# Side-chain choices in a minibinder for a bacterial nucleotidyltransferase family protein

The target, a bacterial nucleotidyltransferase family protein: MNLNADLKEFLGLLNSRGVDYVIVGAHCLAFHGRPRYTGDLDILISPTPDNAAKIAKLVVAFGFEEVSEEDFLERDQLIQLGRAPYRIDLLTGLLGVETKEALATKVHATLEDIPVPMLSKRLLIKNKAAVGRPQDLADLETLKDQ

The starting design, a 94-residue minibinder: QYFEVFIISVKHRSKILEIVDKLLEYLPEENVEAEEFEEELERLLFKLANGKSKRDRERYARKIIRLVRRYLGDNEEAIDYARKKLEELIKEVQ

Co-folded model of the target and the binder:
């Protein structure tokens, strides 16, 4: 089965089901910085009851049956689906960033011709600074040079 | 395995990745096995954090120590670091 096709389908369902989300992580870094493709998909979601219900149904339909709505209502969690190199990371919070602000300041973009909202450059910088691992600080410096 | 789900707080994930980064520092530069070590170490730490009991978490802690010995040998500094951090992590996720 083509894993890239599965990721495209997942994004399509997020959009068609009206999920409130924003792309973060490596794809967001590539969008705001210098393009560097990665297989992982990192998504920040709103931890509201309506959104959690939509996401739980979508994830279960994708074959990840060990999740429930309650898992997506808890703030500041990572729900990791699959394993490297083609993981989907669903987050209900980012270090250094308010989730409501992130979702209110989305930047409209495309990922492989699929319309997706991206985390703003300003908030990506704040997230990288708060995480503070050596690679994050290197990424932060790359973002600032623009 | 490819249908694995891990659920962990962002705070605990950050601590796990810090442990991984530190243990990787004990490997020689340009070690061809560094990617395998990192991936398996991260996976076992996530399993420890998602453990259902103290016994389960201690079982994964022992697996992690064996992994560290496999890649880092008898580097007692690295093993002492790992033991200390695993005890801290187990305490935090209880």
């Amino acid at each position: 089965m083509n894993l890239n096709a599965d990721l495209k389908e997942f994004l399509g369902l997020l959009n068609s089901r009206g999920v409130d989300y924003v792309i973060v992580g490596a794809h967001c870094l590539a969008f705001h910085g210098r393009p560097r493709y990665t297989g992982d998909l990192d998504i920040l979601i709103s931890p509201t009851p309506d959104n959690a219900a939509k996401i739980a149904k979508l994830v279960v339909a994708f074959g990840f049956e060990e999740v429930s709505e309650e898992d997506f209502l808890e703030r500041d969690q990572l729900i990791q689906l699959g394993r490297a190199p083609y993981r989907i990371d669903l987050l209900t919070g980012l270090l250094g960033v308010e989730t409501k602000e992130a979702l209110a300041t989305k930047v409209h973009a495309t990922l492989e011709d699929i319309p997706v909202p991206m985390l703003s450059k300003r908030l990506l910088i704040k997230n990288k600074a708060a995480v503070g691992r050596p690679q994050d600080l290197a990424d932060l410096e790359t973002l600032k040079d623009q | 395995q490819y249908f694995e789900v891990f659920i962990i707080s962002v705070k605990h994930r950050s601590k796990i990745l810090e442990i991984v980064d530190k243990l990787l520092e004990y490997l020689p530069e340009e070690n061809v096995e560094a990617e395998e070590f990192e991936e398996e170490l991260e996976r076992l730490l996530f399993k420890l954090a998602n453990g259902k009991s103290k016994r389960d978490r201690e079982r994964y802690a022992r697996k992690i120590i064996r992994l560290v010995r496999r890649y880092l040998g008898d580097n007692e500094e690295a093993i002492d670091y790992a033991r200390k951090k695993l005890e801290e992590l187990i305490k935090e996720v209880q």

The site centers on a target strand running from Gln77 to Leu81, flanked by loops, with Arg133 to one side. The binder pairs its first strand with this one through backbone hydrogen bonds, and its first two helices supply further contacts. All structures and binding effects described here are computed, not measured. Each candidate is built from the working design, the best so far, and compared with it.

1. The first substitution is Y2L, in the binder's opening loop, where Tyr2 only brushes target Phe64 and Gly82. The interaction with the target is predicted to be preserved. Leu2 grazes the same residues and target Arg83, so the position seems too peripheral to matter much. The working design keeps Tyr2.

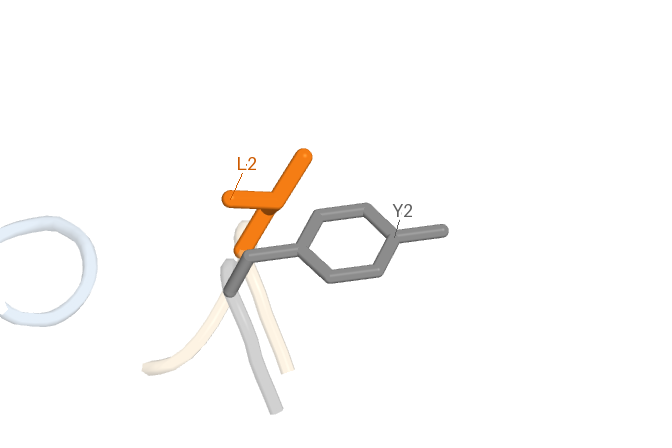
Y2L, with no target residue near enough to draw; close-ups show the old side chain in gray, the new one in orange and target residues in blue. Only one of the repeated predictions is pictured each time, with dashes for its possible hydrogen bonds; the text goes by what most predictions agree on, which may be fewer bonds.

2. F6I falls in the binder's strand, where Phe6 makes a backbone hydrogen bond with target Gln80. Given this substitution, the binder is predicted to bind better. Ile6 makes the same bond, so the contacts do not explain the gain, though a β-branched, nonpolar side chain may help hold the strand in shape. F6I enters the working design.

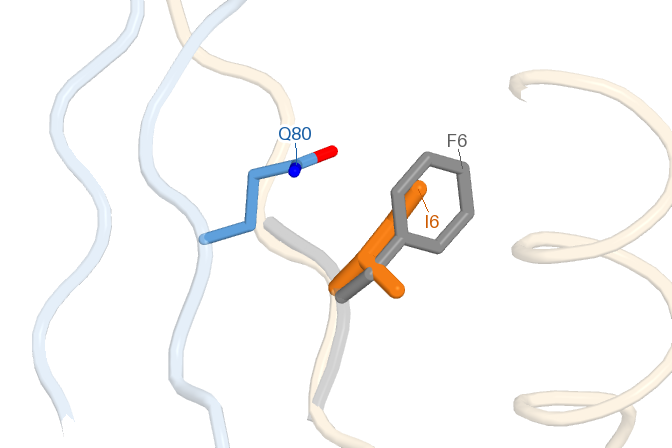
F6I beside target Gln80.

3. This candidate combines I8F, D21E and R43Y. Ile8 rests against target Leu78 and bonds to its backbone, Asp21 forms a salt bridge with target Arg133, and Arg43 sits near the like-charged target Arg83. The binder's predicted hold is far weaker, and no reliable complex emerges. Phenylalanine might crowd the paired strands, but the three effects cannot be separated. None is kept.

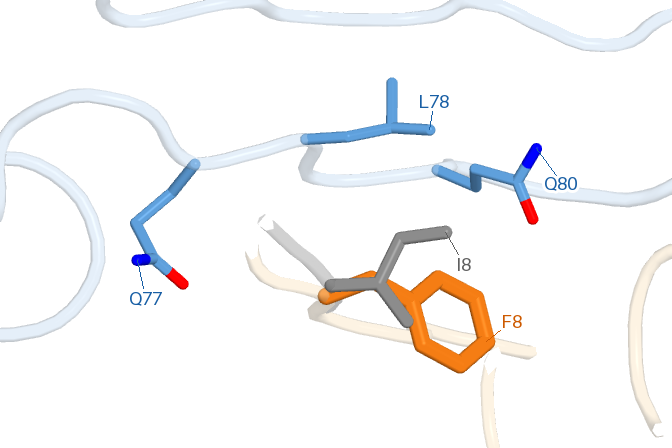
I8F with target Gln77, Leu78 and Gln80.

4. I6Y replaces the isoleucine whose backbone pairs with target Gln80. In this variant the modelled interaction is greatly weakened. The backbone bond survives, but binder Phe3 loses contact with target Gly63. The large, polar-tipped ring may disturb the neighboring loop, although it is unclear why it costs so much when phenylalanine was tolerated. Ile6 stays.

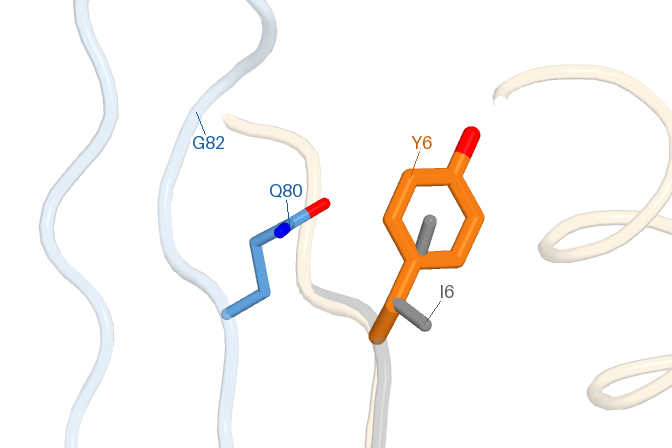
I6Y near target Gln80 and Gly82.

5. Q1E, V5W and D21Y come together. Gln1 lies against target Arg83, Val5 nestles among target Phe64, Val67 and Leu81, and Asp21 pairs with target Arg133. With these changes the binder is expected to bind far worse, and it cannot be placed with any certainty. Tryptophan may overfill valine's niche, and tyrosine cannot form a salt bridge, but neither effect is isolated. The candidate is dropped.

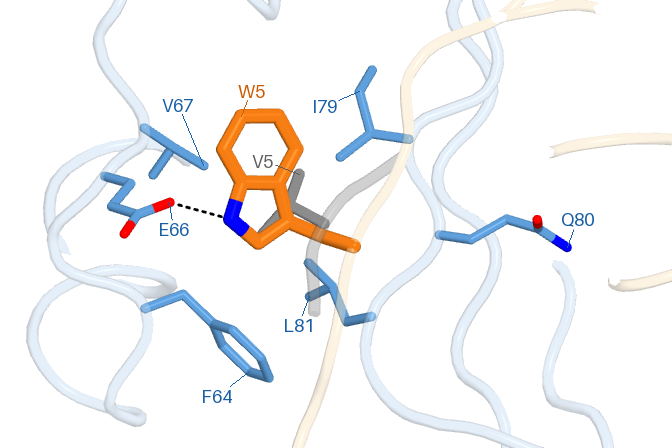
V5W among target residues including Phe64, Val67 and Leu81.

6. V10K alters the binder's first helix. Val10 bonds to the backbone of target Asp76 and contacts Asp76, Gln77 and Leu95. The computed hold is much weaker, with no dependable binding arrangement. Despite the nearby aspartate, this spot probably shelters the side chain from water, which is costly for a charged lysine. The working design is unchanged.

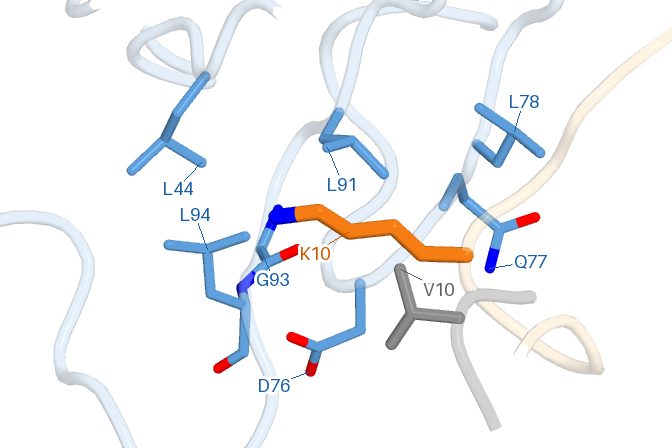
V10K laid onto the earlier design's pose, near target Asp76, Gln77, Leu78 and Leu91.

7. E42Q lies in the binder's second helix, where Glu42 forms a salt bridge with target Arg87 in the working design. The predicted interaction is preserved. Neutral Gln42 makes only glancing contact with Arg87, suggesting that the bridge adds little, as is common where water competes for charges. Glu42 remains.

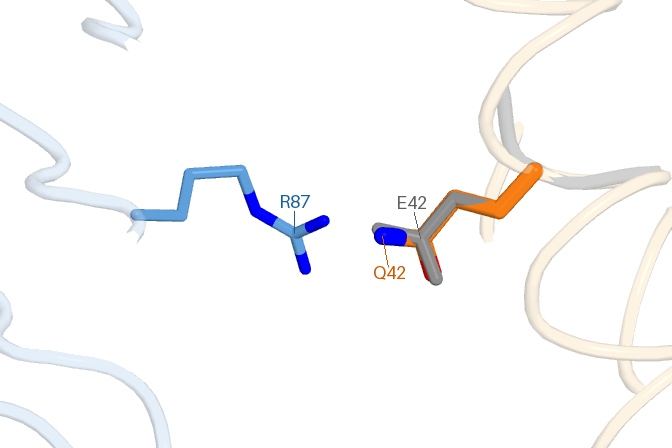
E42Q beside target Arg87.

8. The next candidate carries Q1S, F3Y and V10L. Gln1 contacts target Arg83, Phe3 lies against target Gly63 and Phe64, and Val10 meets target Asp76, Gln77 and Leu95. So changed, the binder is expected to bind better. Ser1 only skims Arg83, Tyr3 keeps the ring's contacts, and Leu10 retains the backbone bond to Asp76 while trading Leu95 for Gly93. Leucine may fill its space more fully, but the credit belongs to the set, and all three are carried forward.

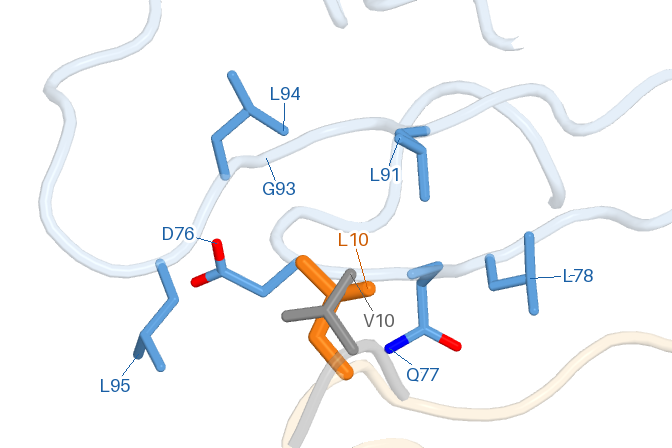
V10L among target residues including Asp76, Gln77, Gly93 and Leu95.

9. I6N puts a small polar residue where Ile6 pairs with the backbone of target Gln80. The binder's modelled hold is far weaker. Asn6 still makes that bond, so the contacts offer no explanation. Asparagine is generally a poor strand former and may destabilize this segment. Ile6 is retained.

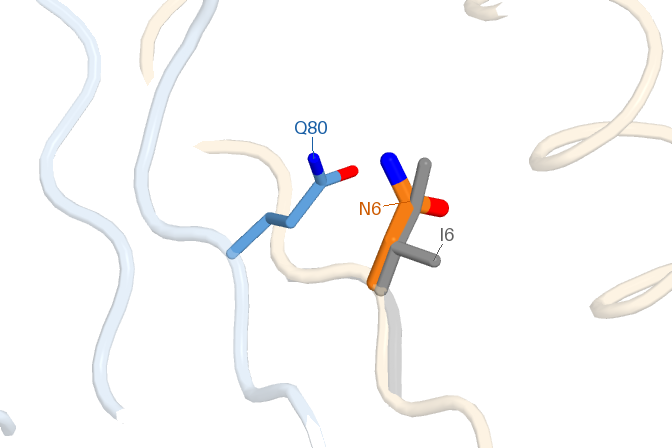
I6N next to target Gln80.

10. Y3S, E4F and E39Y are made together. Tyr3 covers target Gly63 and Phe64, Glu4 has a backbone bond to target Gly82 and a salt bridge to Arg83, and Glu39 lightly touches target Ala84. The predicted interaction is severely weakened, leaving no trustworthy model of the complex. Losing both an aromatic contact and a charge pair could be responsible, though the individual costs are unknown. All three are discarded.

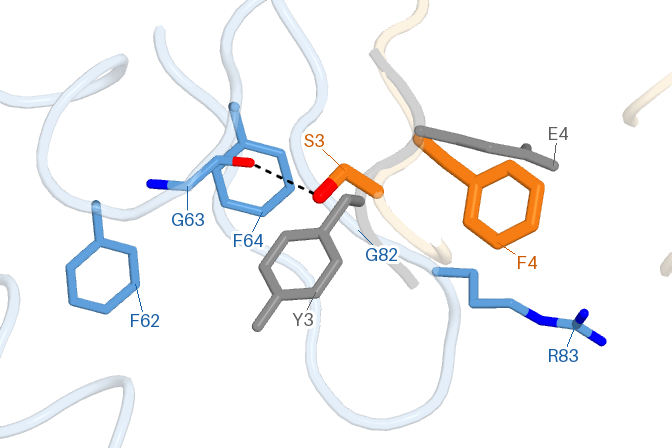
E4F and Y3S near target Phe62, Gly63, Phe64, Gly82 and Arg83.

11. S14L is in the binder's first helix, where Ser14 makes only faint contact with target Leu95. With this substitution, the binder is predicted to bind better. Leu14 reaches target Arg133, which binder Leu17 and Asp21 already engage. Arginine's hydrocarbon stem offers a surface for nonpolar packing, and leucine also favors a helix more than serine does, so both effects may contribute. S14L joins the working design.

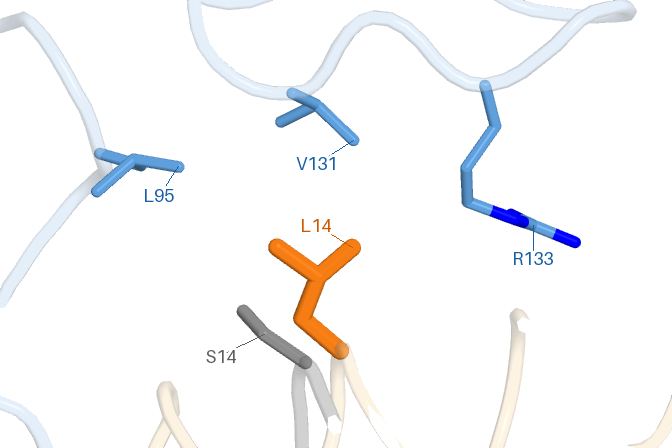
S14L with target Leu95, Val131 and Arg133.

12. This candidate combines Y2F, R13N and E42Q. Tyr2 grazes target Phe64, Gly82 and Arg83, Arg13 leans on target Leu78, and Glu42 now only brushes target Arg87. The predicted hold is weaker. Phe2 and Asn13 keep their predecessors' partners, while Gln42 has no lasting contact. Since earlier changes at positions 2 and 42 were neutral, suspicion falls on the shorter, less helix-friendly Asn13, but it is not tested alone. None is adopted.

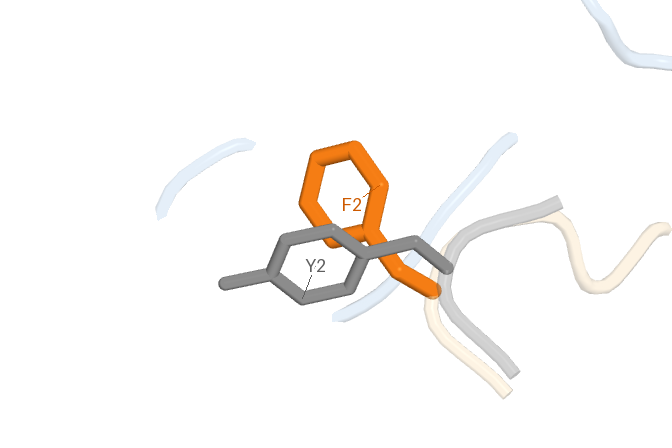
Y2F, with no target residue close enough to be drawn.

13. I6N returns, now in the working design that carries Leu14, with Ile6 still paired to target Gln80. The computed interaction is weakened, though less sharply than before. Asn6 keeps the backbone bond and adds a further hydrogen bond to Gln80. That addition apparently cannot repay the loss of a strand-favoring side chain, and Ile6 stays.

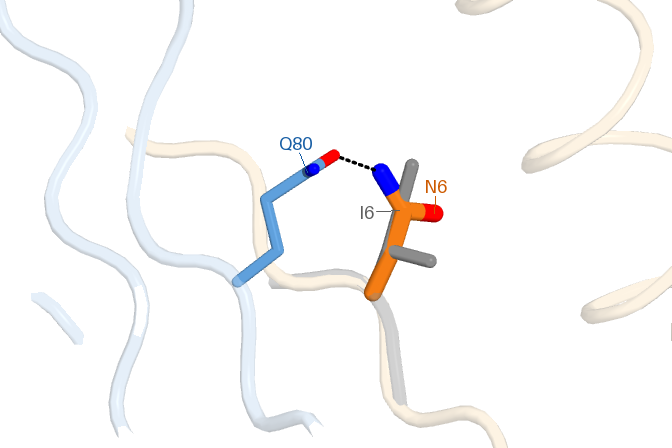
I6N and target Gln80.

14. I7L exchanges isomers in the binder's strand, where Ile7 sits against target Asp71 and Ile79. Given leucine, the binder is predicted to bind worse. Leu7 keeps the Ile79 contact but loses Asp71. The two side chains have the same volume, so the position of the branch probably matters, for fit or for strand preference. Ile7 is kept.

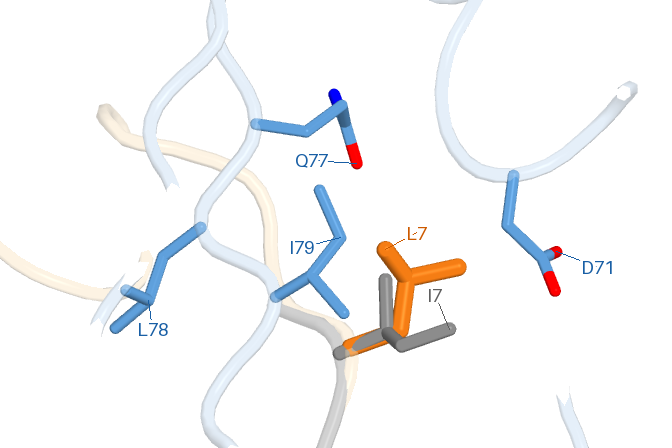
I7L with target Asp71, Gln77, Leu78 and Ile79.

15. L10W enlarges the binder residue that bonds to the backbone of target Asp76 and contacts Asp76, Gln77 and Gly93. The modelled hold is much weaker. Trp10 stays with Asp76, reaches target Leu91 and hydrogen-bonds to the Gly93 backbone, but leaves Gln77. Elsewhere, binder Leu14 parts from target Arg133, and binder Phe46 from target Gln80. The bulky ring seems to win local contacts by shifting the rest of the interface, and Leu10 remains.

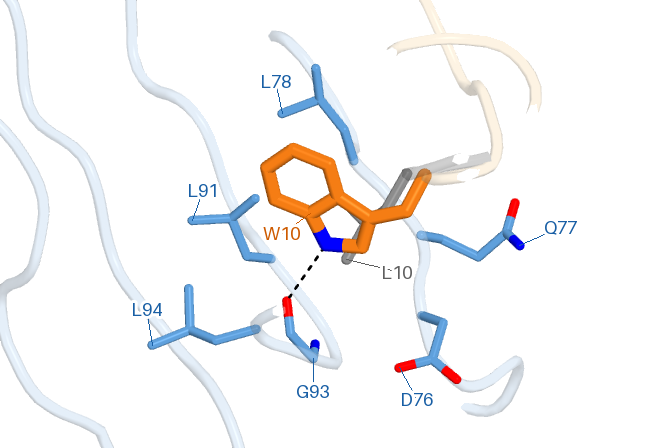
L10W among target residues including Asp76, Gln77, Leu91 and Gly93.

16. E4D, I8L and S53T come as a set. Glu4 bonds to the backbone of target Gly82, Ile8 has both backbone and side-chain contact with target Leu78, and Ser53 has no regular partner on the target. The interaction is predicted to be preserved. Both backbone bonds persist and Thr53 stays clear of the target, but Leu8 no longer packs against Leu78. These conservative changes seem tolerable together, yet bring no gain and are not carried forward.

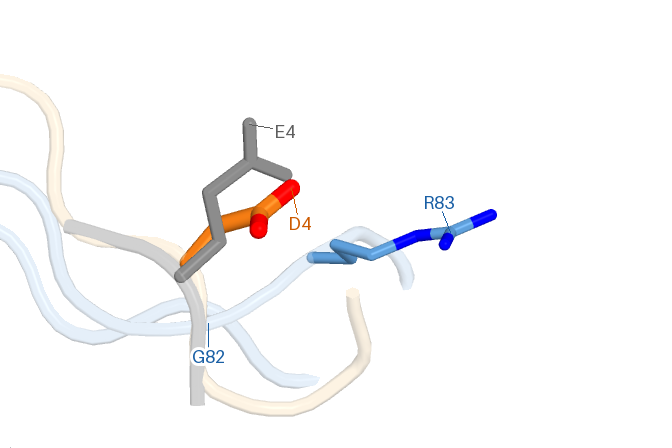
E4D near target Gly82 and Arg83.

17. I8T alone replaces the isoleucine that rests on target Leu78 and pairs with its backbone. With threonine, the binder is expected to bind worse. Thr8 keeps the backbone bond but loses the packing, even as binder Tyr2 settles against target Phe64 and Gly82, and binder Glu4 against target Arg83. Leu8 lost the same packing without an overall penalty in its set, so threonine's polarity or smaller size is the likelier cause. Ile8 stays.

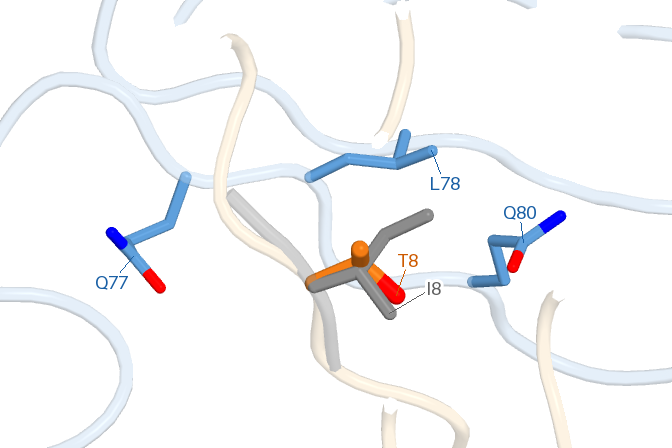
I8T with target Gln77, Leu78 and Gln80.

18. E4D, V5M and I8H are combined. Glu4 pairs with the backbone of target Gly82, Val5 fits among target Phe64, Glu66, Val67 and Leu81, and Ile8 lies on target Leu78. The predicted hold is far weaker, and no convincing complex forms. E4D was tolerated in an earlier set, which points toward the longer Met5 or the polar ring of His8 without distinguishing them. The working design stands.

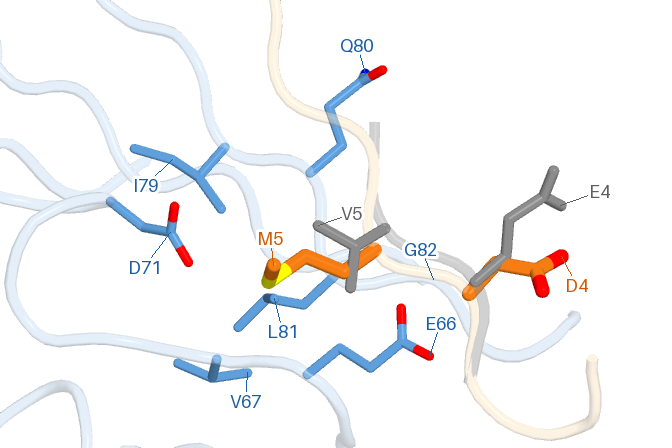
V5M and E4D near target residues including Glu66, Val67, Leu81 and Gly82.

The best design overall comes from candidate 11 and carries Q1S, F3Y, F6I, V10L and S14L. It is predicted to bind far better than the start, and its interface is modelled with confidence.

Its sequence: SYYEVIIISLKHRLKILEIVDKLLEYLPEENVEAEEFEEELERLLFKLANGKSKRDRERYARKIIRLVRRYLGDNEEAIDYARKKLEELIKEVQ

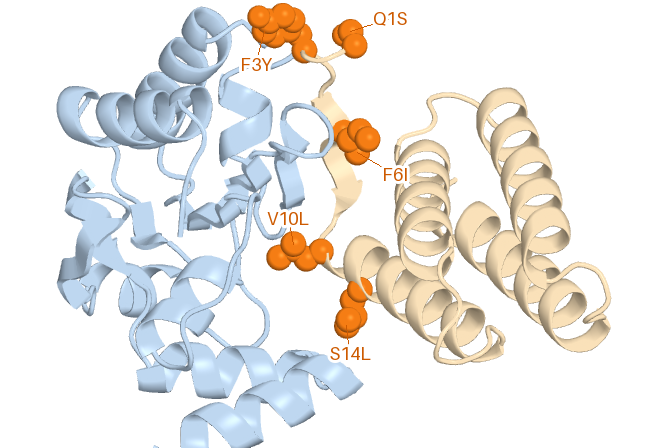
The final complex, with the target in pale blue, the binder in pale orange and the side chains that differ from the start as orange spheres.

For this target, the predictions favor backbone pairing from binder positions 4, 6, 8 and 10 to target Gly82, Gln80, Leu78 and Asp76. In the strand they favor aliphatic, β-branched side chains: isoleucine at 6, at 7 against target Asp71 and Ile79, and at 8 against target Leu78, where leucine may also serve. Valine at 5, by target Phe64, Val67 and Leu81, and an aromatic ring at 3, over target Gly63 and Phe64, appear worth keeping, though they were changed only in combinations.

In the first helix, the models favor a medium-sized nonpolar residue at 10 and leucine at 14, which joins binder Leu17 and Asp21 around target Arg133. Binder Arg13 and Phe46 cover target Leu78 in the best design, while positions 2 and 42 seem forgiving. The predictions argue against lysine or tryptophan at 10, tyrosine or asparagine at 6, leucine at 7 and threonine at 8, and more tentatively against larger residues at 5 or rings at 8. An extra hydrogen bond does not appear to compensate for a side chain that suits its position poorly.